The target was a DUF4440 domain-containing protein from Psychromicrobium lacuslunae, possibly a single domain of it. The site spanned N-terminal helices and neighbouring strands, and the binder was a nanobody.

Target sequence: MSAVVERFLSAFVSGTEAAQRAELLREVLLPEAIIVRTCGQQPAIYSVEEFIAPRIELLSSGRFENFREWLVSSQIEVFGDIAQAWCRYSKSWTEAGEEHLEHGMKTVHLIRTGDEWRISAMAWDDERSGLKIPDFQPRDPAIA

Starting nanobody, numbered sequentially rather than by an antibody scheme: EVQLVESGGGLVQAGGSLRLSCVASGITLKNNLVAWYRQPPGNERDWVATIVNKVTEYADSVKGRFTVSRDNAKNTLYLQMNSLEPEDTATYYCWDQELFIWGQGTLVTVSS

A model of the two together, with the target as the first chain:
């Protein structure tokens, strides 16, 4: 399962390869998948192609240089052919000569069809003023 | 043929240091996102550190002890591991995001 999320995150690259890398999204997402962005605003709800097209445009626009996303950690629960992943991820890019590094959380629902796991739904939110990612490590054993 | 080859693993006492290397051939690491992972005995592979351009990021368990770096002239990724603990015992893998390729791993054993 983490490999599916890693492939999803690897699709977001800036430059002339943006459209080609977006094919990874079609490989890991079910065609009927629902993707939701909150990020401090009203939820934006996308079908697969509604999600992909503006990201290709943005990432190929020349605004961002060296854009990358990667998985930092995940907590995965599996039962039969359903799974969920609670994921910490990072993204970085250069814009107007300045380097950026940001972090966020993704909740990912996965379905096994045949021998493959694919994403049926996901939502994400990013760190901002007043919202910081909790520590993934176990808390003090006395309160566990 | 595209390959990542890790080296530098071995047996070290707790508190010691090791430097791992990952030499790439058939691809250029310069602009790629490259990472170190580790697989402790009997466990799943865990993320350790990422380098992309000049940005580095570390798992909380290794922050302050491990340093990732890249030598573009040698097409080589490094992991400097200091203050090693028995919990750092694992097979360490180099990973390239561009092609989704793994090295074969190098075993690090930290004895108490």
């Amino acid at each position: 399962m983490s490999a599916v999320v890693e492939r999803f995150l690897s699709a977001f690259v800036s430059g002339t390869e943006a459209a080609q890398r977006a094919e990874l999204l079609r490989e890991v997402l079910l065609p009927e998948a629902i993707i939701v962005r909150t990020c401090g605003q009203q939820p934006a709800i996308y079908s697969v192609e509604e999600f992909i097209a503006p990201r290709i445009e943005l990432l190929s626009s020349g605004r961002f240089e060296n854009f990358r996303e990667w998985l930092v950690s995940s907590q995965i629960e599996v039962f039969g052919d359903i799974a969920q992943a609670w994921c910490r991820y990072s993204k970085s890019w250069t814009e107007a000569g300045e380097e950026h590094l940001e972090h966020g959380m993704k909740t990912v629902h996965l379905i096994r069809t045949g021998d493959e796991w694919r994403i049926s739904a996901m939502a994400w939110d990013d760190e901002r003023s007043g919202l910081k990612i909790p520590d993934f490590q176990p808390r003090d054993p006395a309160i566990a | 043929e595209v390959q990542l080859v890790e080296s530098g693993g071995g047996l070290v006492q707790a508190g010691g240091s090791l430097r791992l290397s990952c030499v790439a051939s058939g691809i250029t690491l310069k602009n790629n996102l490259v990472a170190w992972y580790r697989q402790p005995p009997g466990n799943e592979r865990d993320w350790v550190a990422t380098i992309v351009n000049k940005v580095t990021e570390y798992a909380d368990s290794v922050k302050g002890r491990f340093t990732v770096s890249r030598d573009n002239a040698k097409n080589t990724l490094y992991l400097q591991m200091n203050s090693l603990e028995p919990e750092d015992t694992a097979t360490y893998y180099c990973w390239d995001q561009e092609l989704f390729i793994w090295g074969q791993g190098t075993l690090v054993t930290v004895s108490s």

All structures and outcomes were model predictions, and experiments might show otherwise. Each variant was built on the best design so far, called the reference, which was initially the starting nanobody. Changes always refer to binder residues.

## Variant 1

In CDR1, asparagine 32 was changed to alanine and leucine 33 to histidine, and in CDR2, valine 55 to leucine. Asn32 had grazed target Arg68, Leu33 had packed against Arg68 and Trp70, and Val55 against Leu101. The predicted effect on binding was a large decrease. No reliable pose emerged. Polar histidine may have suited the Trp70 surface poorly, but its effect was not isolated.

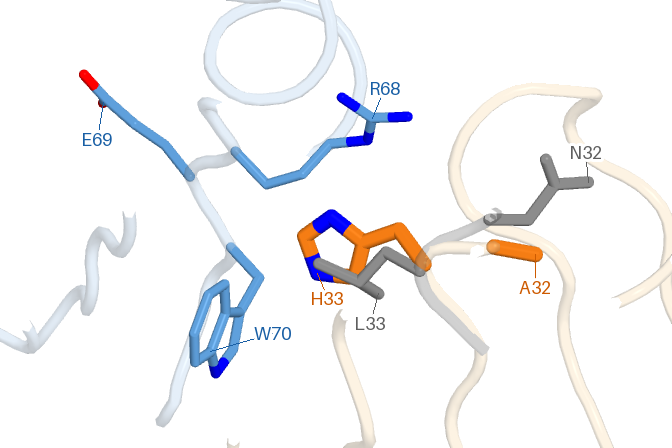
Leucine 33 to histidine and asparagine 32 to alanine, overlaid on the reference pose near target Arg68 and Trp70, with old side chains gray, new ones orange and target residues blue. Dashes in these pictures mark polar contacts in a single prediction; the text follows the consensus of the predictions, so the two can differ.

## Variant 2

Asparagine 31 (CDR1), which brushed target Arg68, was changed to aspartate, and valine 55, which met Leu101, to asparagine. Against the reference, this variant lost on predicted affinity. Its placement was uncertain, though an amide at position 55 may have forfeited useful nonpolar contact.

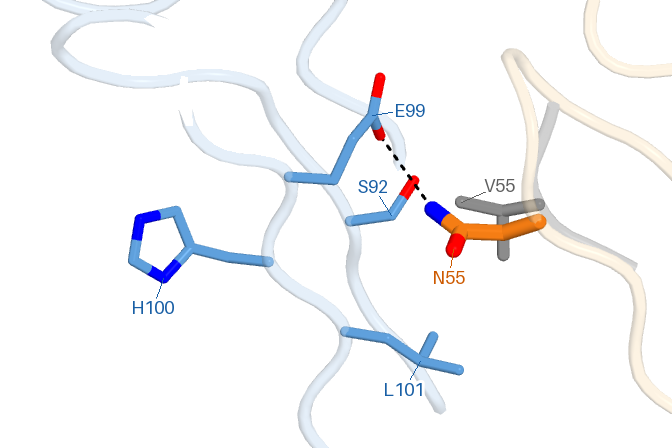
Valine 55 to asparagine, with target Ser92, Glu99 and Leu101.

## Variant 3

Leucine 33, lying against target Arg68 and Trp70, was changed to isoleucine, and tryptophan 95 (CDR3), which had no steady target contact, to phenylalanine. Relative to the reference, the pair sharply lowered computed affinity. With no dependable pose, contacts offered no explanation. Isoleucine's branching may have fitted badly, or Trp95 may have supported the binder's own structure.

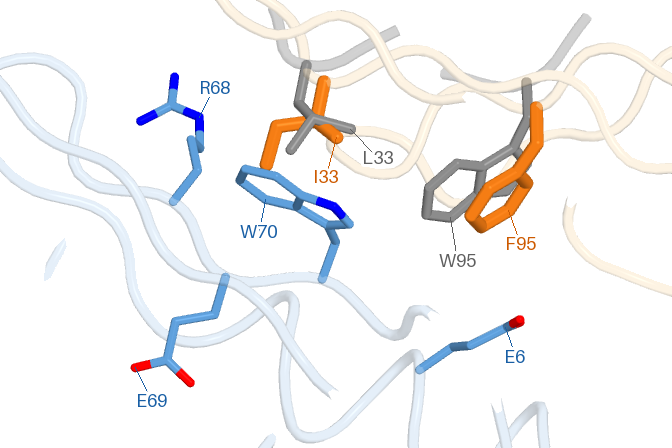
Leucine 33 to isoleucine and tryptophan 95 to phenylalanine, with target Glu6, Arg68 and Trp70.

## Variant 4

Asparagine 31 was changed to tyrosine, asparagine 32 to aspartate and leucine 33 to tryptophan. Both asparagines had only skimmed target Arg68, while the leucine rested on Arg68 and Trp70. Given these changes, the variant was expected to fall far short of the reference. It could not be placed confidently, and the bulk of tryptophan was only one possible cause.

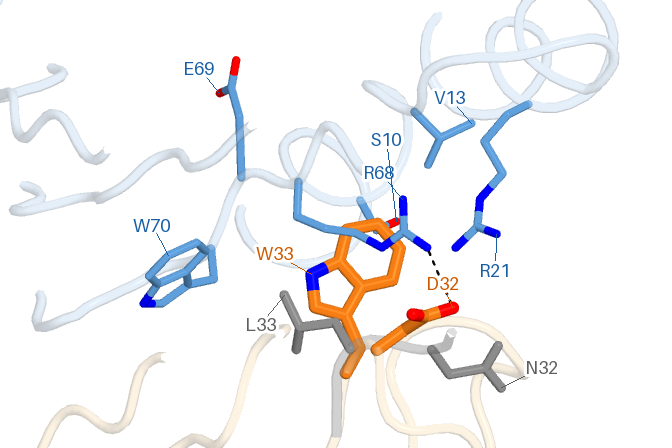
Leucine 33 to tryptophan and asparagine 32 to aspartate, with target Arg21, Arg68 and Trp70.

## Variant 5

Leucine 33 was changed to phenylalanine and glutamate 98 (CDR3) to aspartate. The leucine had contacted target Arg68 and Trp70, and the glutamate had formed salt bridges with Arg21 and Arg68. Together the changes greatly improved predicted binding, and this variant became the reference.

Both new residues kept those partners, but the pose shifted. Framework Tyr37 traded its hydrogen bond to target Glu6 for one to the Leu71 backbone, and framework Trp47 gained a backbone-to-backbone bond with Val72. Binder Val55 moved from Leu101 to Glu99, and binder Glu57 lost its bond to Trp70. A flat ring and a shorter acid plausibly let the nanobody settle against the strand, although neither could be credited alone.

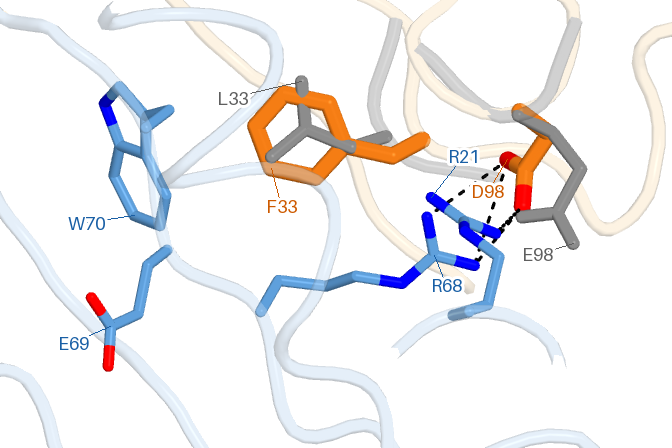
Glutamate 98 to aspartate and leucine 33 to phenylalanine, with target Arg21, Arg68 and Trp70.

## Variant 6

In CDR2, valine 55 was changed to isoleucine and glutamate 57 to histidine. They had touched target Glu99 and Leu101, respectively. With both changes, the complex was predicted to be more stable, and they were carried forward. Ile55 stayed on Glu99, while His57 reached Trp70 and Ser92 as well as Leu101. The ring may have covered this patch better, and removing an acid near Glu99 may also have helped.

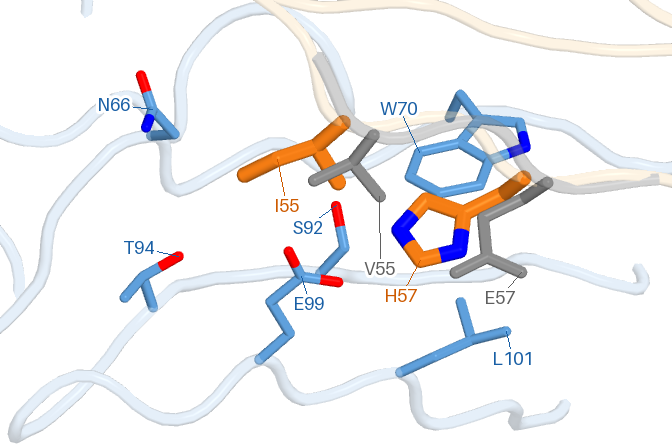
Glutamate 57 to histidine and valine 55 to isoleucine, with target Trp70, Ser92, Glu99 and Leu101.

## Variant 7

Valine 52 (CDR2), in marginal contact with target Asn66, was changed to proline, and aspartate 98, paired with Arg21 and Arg68, back to glutamate. Modelled binding showed a large decrease, and no trustworthy pose was found. Proline may have distorted CDR2, or the longer acid, accommodated in the starting design, may have fitted the shifted pose poorly.

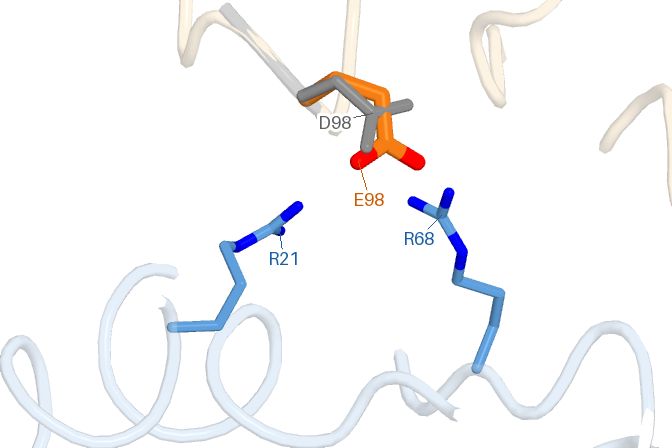
Aspartate 98 to glutamate, overlaid on the reference pose, with target Arg21 and Arg68.

## Variant 8

In CDR2, asparagine 53 was changed to glycine and threonine 56 to isoleucine, and in CDR3, phenylalanine 100 to isoleucine. Asn53 had hydrogen-bonded to target Asn66, Thr56 had no lasting contact, and Phe100 had lain against Ala3, Glu6 and Arg7. This variant beat the reference on predicted affinity and replaced it.

Ile100 packed against target Leu24, whereas Gly53 and Ile56 made no steady contact. The pose moved again: binder Val52 settled on Asn66, and binder Gln97 gained hydrogen bonds to Ser10 and, through its backbone, Arg21. His57 left Trp70 and Ser92, and Asp98 lost its salt bridge to Arg21. The smaller hydrophobe may have seated CDR3 better against the helices, though the CDR2 changes could also have contributed.

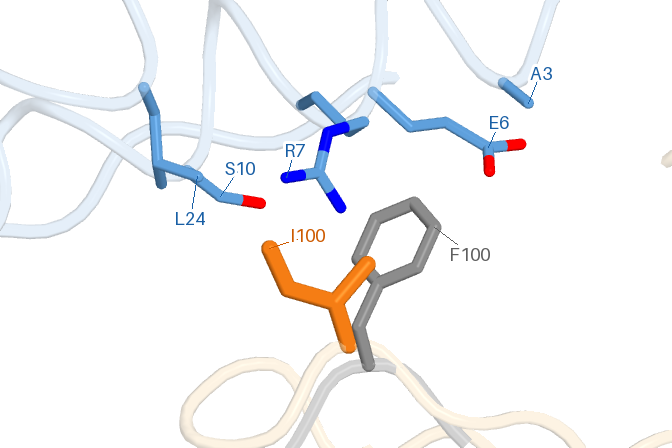
Phenylalanine 100 to isoleucine, with target Ala3, Glu6, Arg7 and Leu24.

## Variant 9

Valine 52, resting on target Asn66, was changed to isoleucine, and isoleucine 55, resting on Glu99, to leucine. The pair kept predicted affinity near the reference baseline and was not retained. Ile52 additionally reached Arg68 and Trp70, Leu55 stayed on Glu99, and binder His57 regained Trp70 and Ser92, hydrogen-bonding to the latter. These positions apparently tolerated similar aliphatic residues, and added contacts did not guarantee a gain.

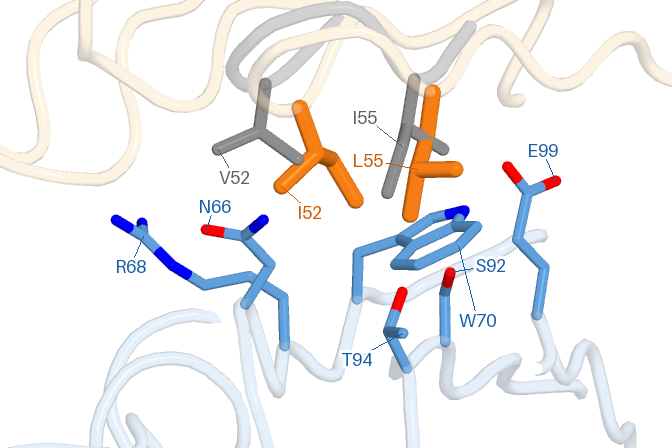
Isoleucine 55 to leucine and valine 52 to isoleucine, with target Asn66, Arg68, Trp70 and Glu99.

## Variant 10

Histidine 57, which touched target Leu101, and glutamine 97 (CDR3) were each changed to tryptophan. Gln97 had hydrogen-bonded to Ser10, Arg68 and the Glu69 backbone, and through its own backbone to Arg21. The variant was expected to bind far less well than the reference.

Trp57 contacted Trp70, Ser92 and Leu101, with a hydrogen bond to Ser92. Trp97 spread over Ser10, Phe12, Val13, Arg21 and Arg68 but lost the bonds to Ser10 and Arg68, and binder Val52 left Asn66. Broader packing may not have compensated for the glutamine's polar bonds.

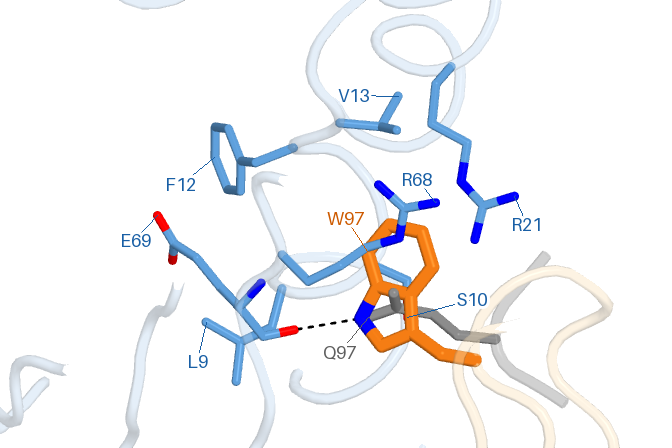
Glutamine 97 to tryptophan, with target Ser10, Phe12, Val13, Arg21 and Arg68.

## Variant 11

Phenylalanine 33 was changed to arginine, threonine 50 (CDR2) to asparagine and isoleucine 100 to methionine. Phe33 had covered target Arg68 and Trp70, Thr50 had touched Trp70, and Ile100 had met Leu24. The changes greatly weakened computed binding and left no credible pose. Placing a positive charge beside target Arg68 was a plausible, but unisolated, cause.

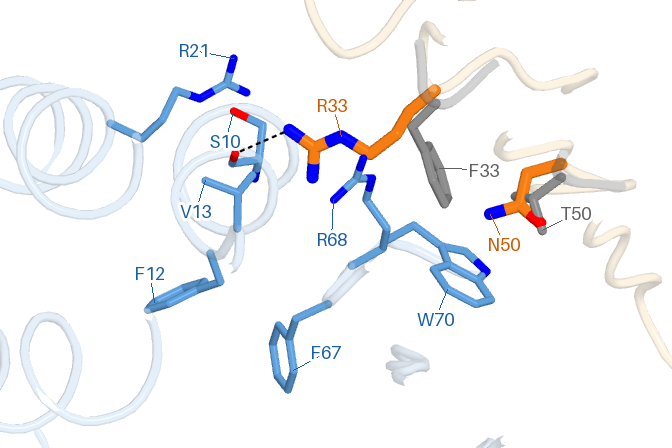
Phenylalanine 33 to arginine and threonine 50 to asparagine, with target Arg21, Arg68 and Trp70.

## Variant 12

Phenylalanine 33, on target Arg68 and Trp70, was changed back to leucine, and isoleucine 100, on Leu24, to aspartate. The resulting complex was predicted to be less stable. Leu33 kept the same partners, and Asp100 formed a salt bridge with Arg7. Binder Asp98 recovered its bridge to Arg21 and His57 returned to Trp70 and Ser92, but Gln97 and Asp98 lost their backbone bonds to Arg21. The added ion pairs apparently did not offset the lost bonds and nonpolar surface.

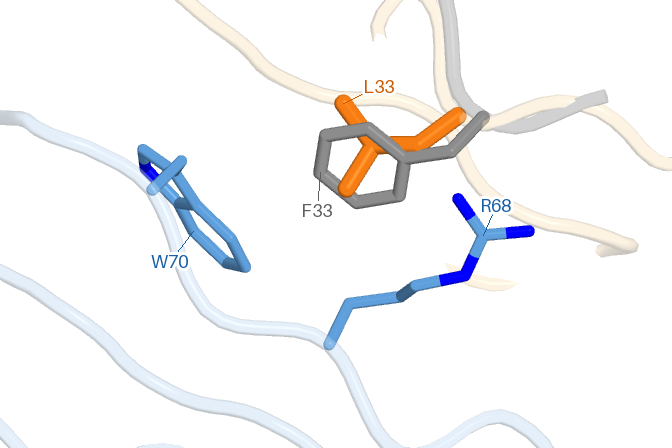
Phenylalanine 33 to leucine, with target Arg68 and Trp70.

## Variant 13

Threonine 50, adjoining target Trp70, was changed to phenylalanine, and aspartate 98 to tyrosine. Asp98 had made a salt bridge with Arg68 and a backbone bond to Arg21. Predicted binding decreased steeply, and the pose was unresolved. Crowding at Trp70 or loss of the acid could have been responsible.

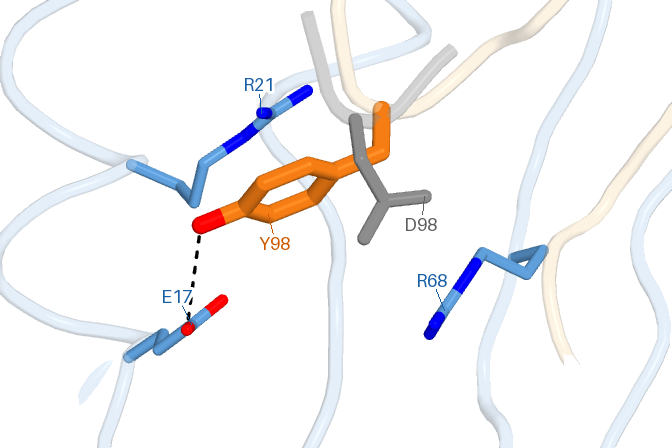
Aspartate 98 to tyrosine, with target Glu17, Arg21 and Arg68.

## Variant 14

Histidine 57 was changed to arginine and isoleucine 100 to aspartate, replacing residues that lay against target Leu101 and Leu24, respectively. This variant lost heavily to the reference on modelled affinity. No convincing pose was obtained, but charged groups were probably poor partners for those leucines.

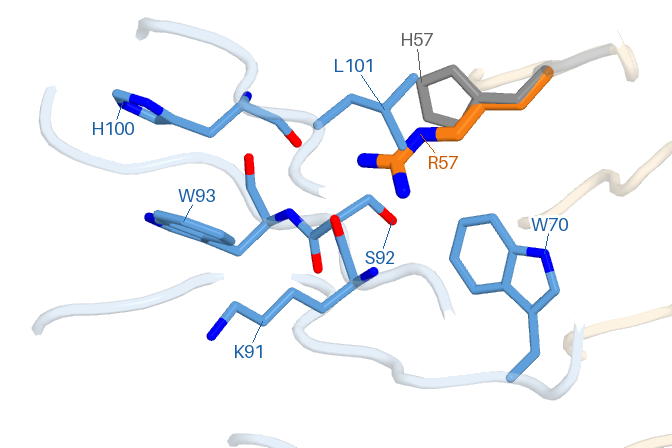
Histidine 57 to arginine, overlaid on the reference pose, with target Trp70, Ser92 and Leu101.

## Variant 15

Aspartate 98, bonded to target Arg21 and Arg68, was changed to tryptophan, and isoleucine 100, beside Leu24, to glycine. These changes lowered predicted affinity from the reference level. Trp98 packed against Glu17 and Arg21 and kept the backbone bond, but the Arg68 salt bridge was gone. Gly100 made no steady contact, and binder Gln97 lost its bonds to Ser10 and Arg68. CDR3 had probably lost both polar and hydrophobic anchoring.

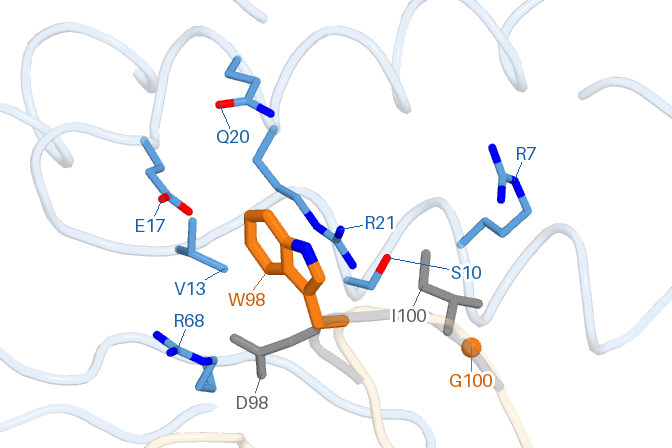
Aspartate 98 to tryptophan and isoleucine 100 to glycine, with target Glu17, Arg21 and Arg68.

## Final design and target preferences

Variant 8 was the best overall, with a confidently modelled interface and far better predicted binding than the start. It carried Phe33, Gly53, Ile55, Ile56, His57, Asp98 and Ile100.

Final sequence: EVQLVESGGGLVQAGGSLRLSCVASGITLKNNFVAWYRQPPGNERDWVATIVGKIIHYADSVKGRFTVSRDNAKNTLYLQMNSLEPEDTATYYCWDQDLIIWGQGTLVTVSS

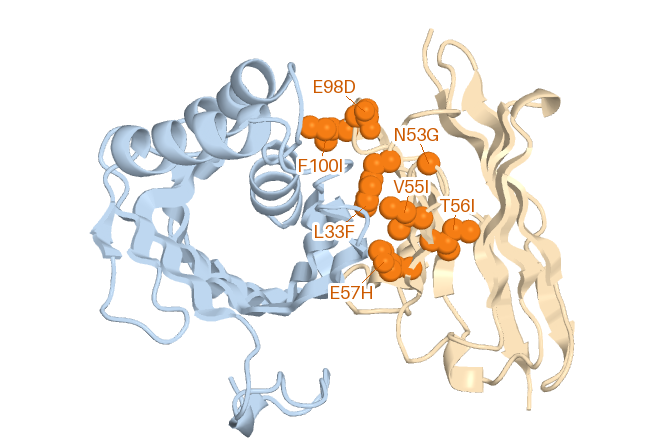
The final complex, with the target pale blue, the binder pale orange and side chains that differ from the start as orange spheres.

Because every variant combined changes, individual preferences remained inferences. The predictions favored phenylalanine at binder position 33 over target Arg68 and Trp70, with a small residue such as Thr50 alongside, and framework Tyr37 and Trp47 bonded to the backbone of target Leu71 and Val72. In CDR2, they favored aliphatic residues at 52 and 55, facing Asn66 and Glu99, and histidine at 57 beside Leu101. In CDR3, they favored glutamine at 97 for hydrogen bonding, a short acid at 98 for Arg68, and isoleucine at 100 against Leu24.

The predictions disfavored designs with histidine, arginine, isoleucine or tryptophan at 33, proline at 52, asparagine at 55, arginine or tryptophan at 57, large aromatics at 50, 97 or 98, or aspartate or glycine at 100.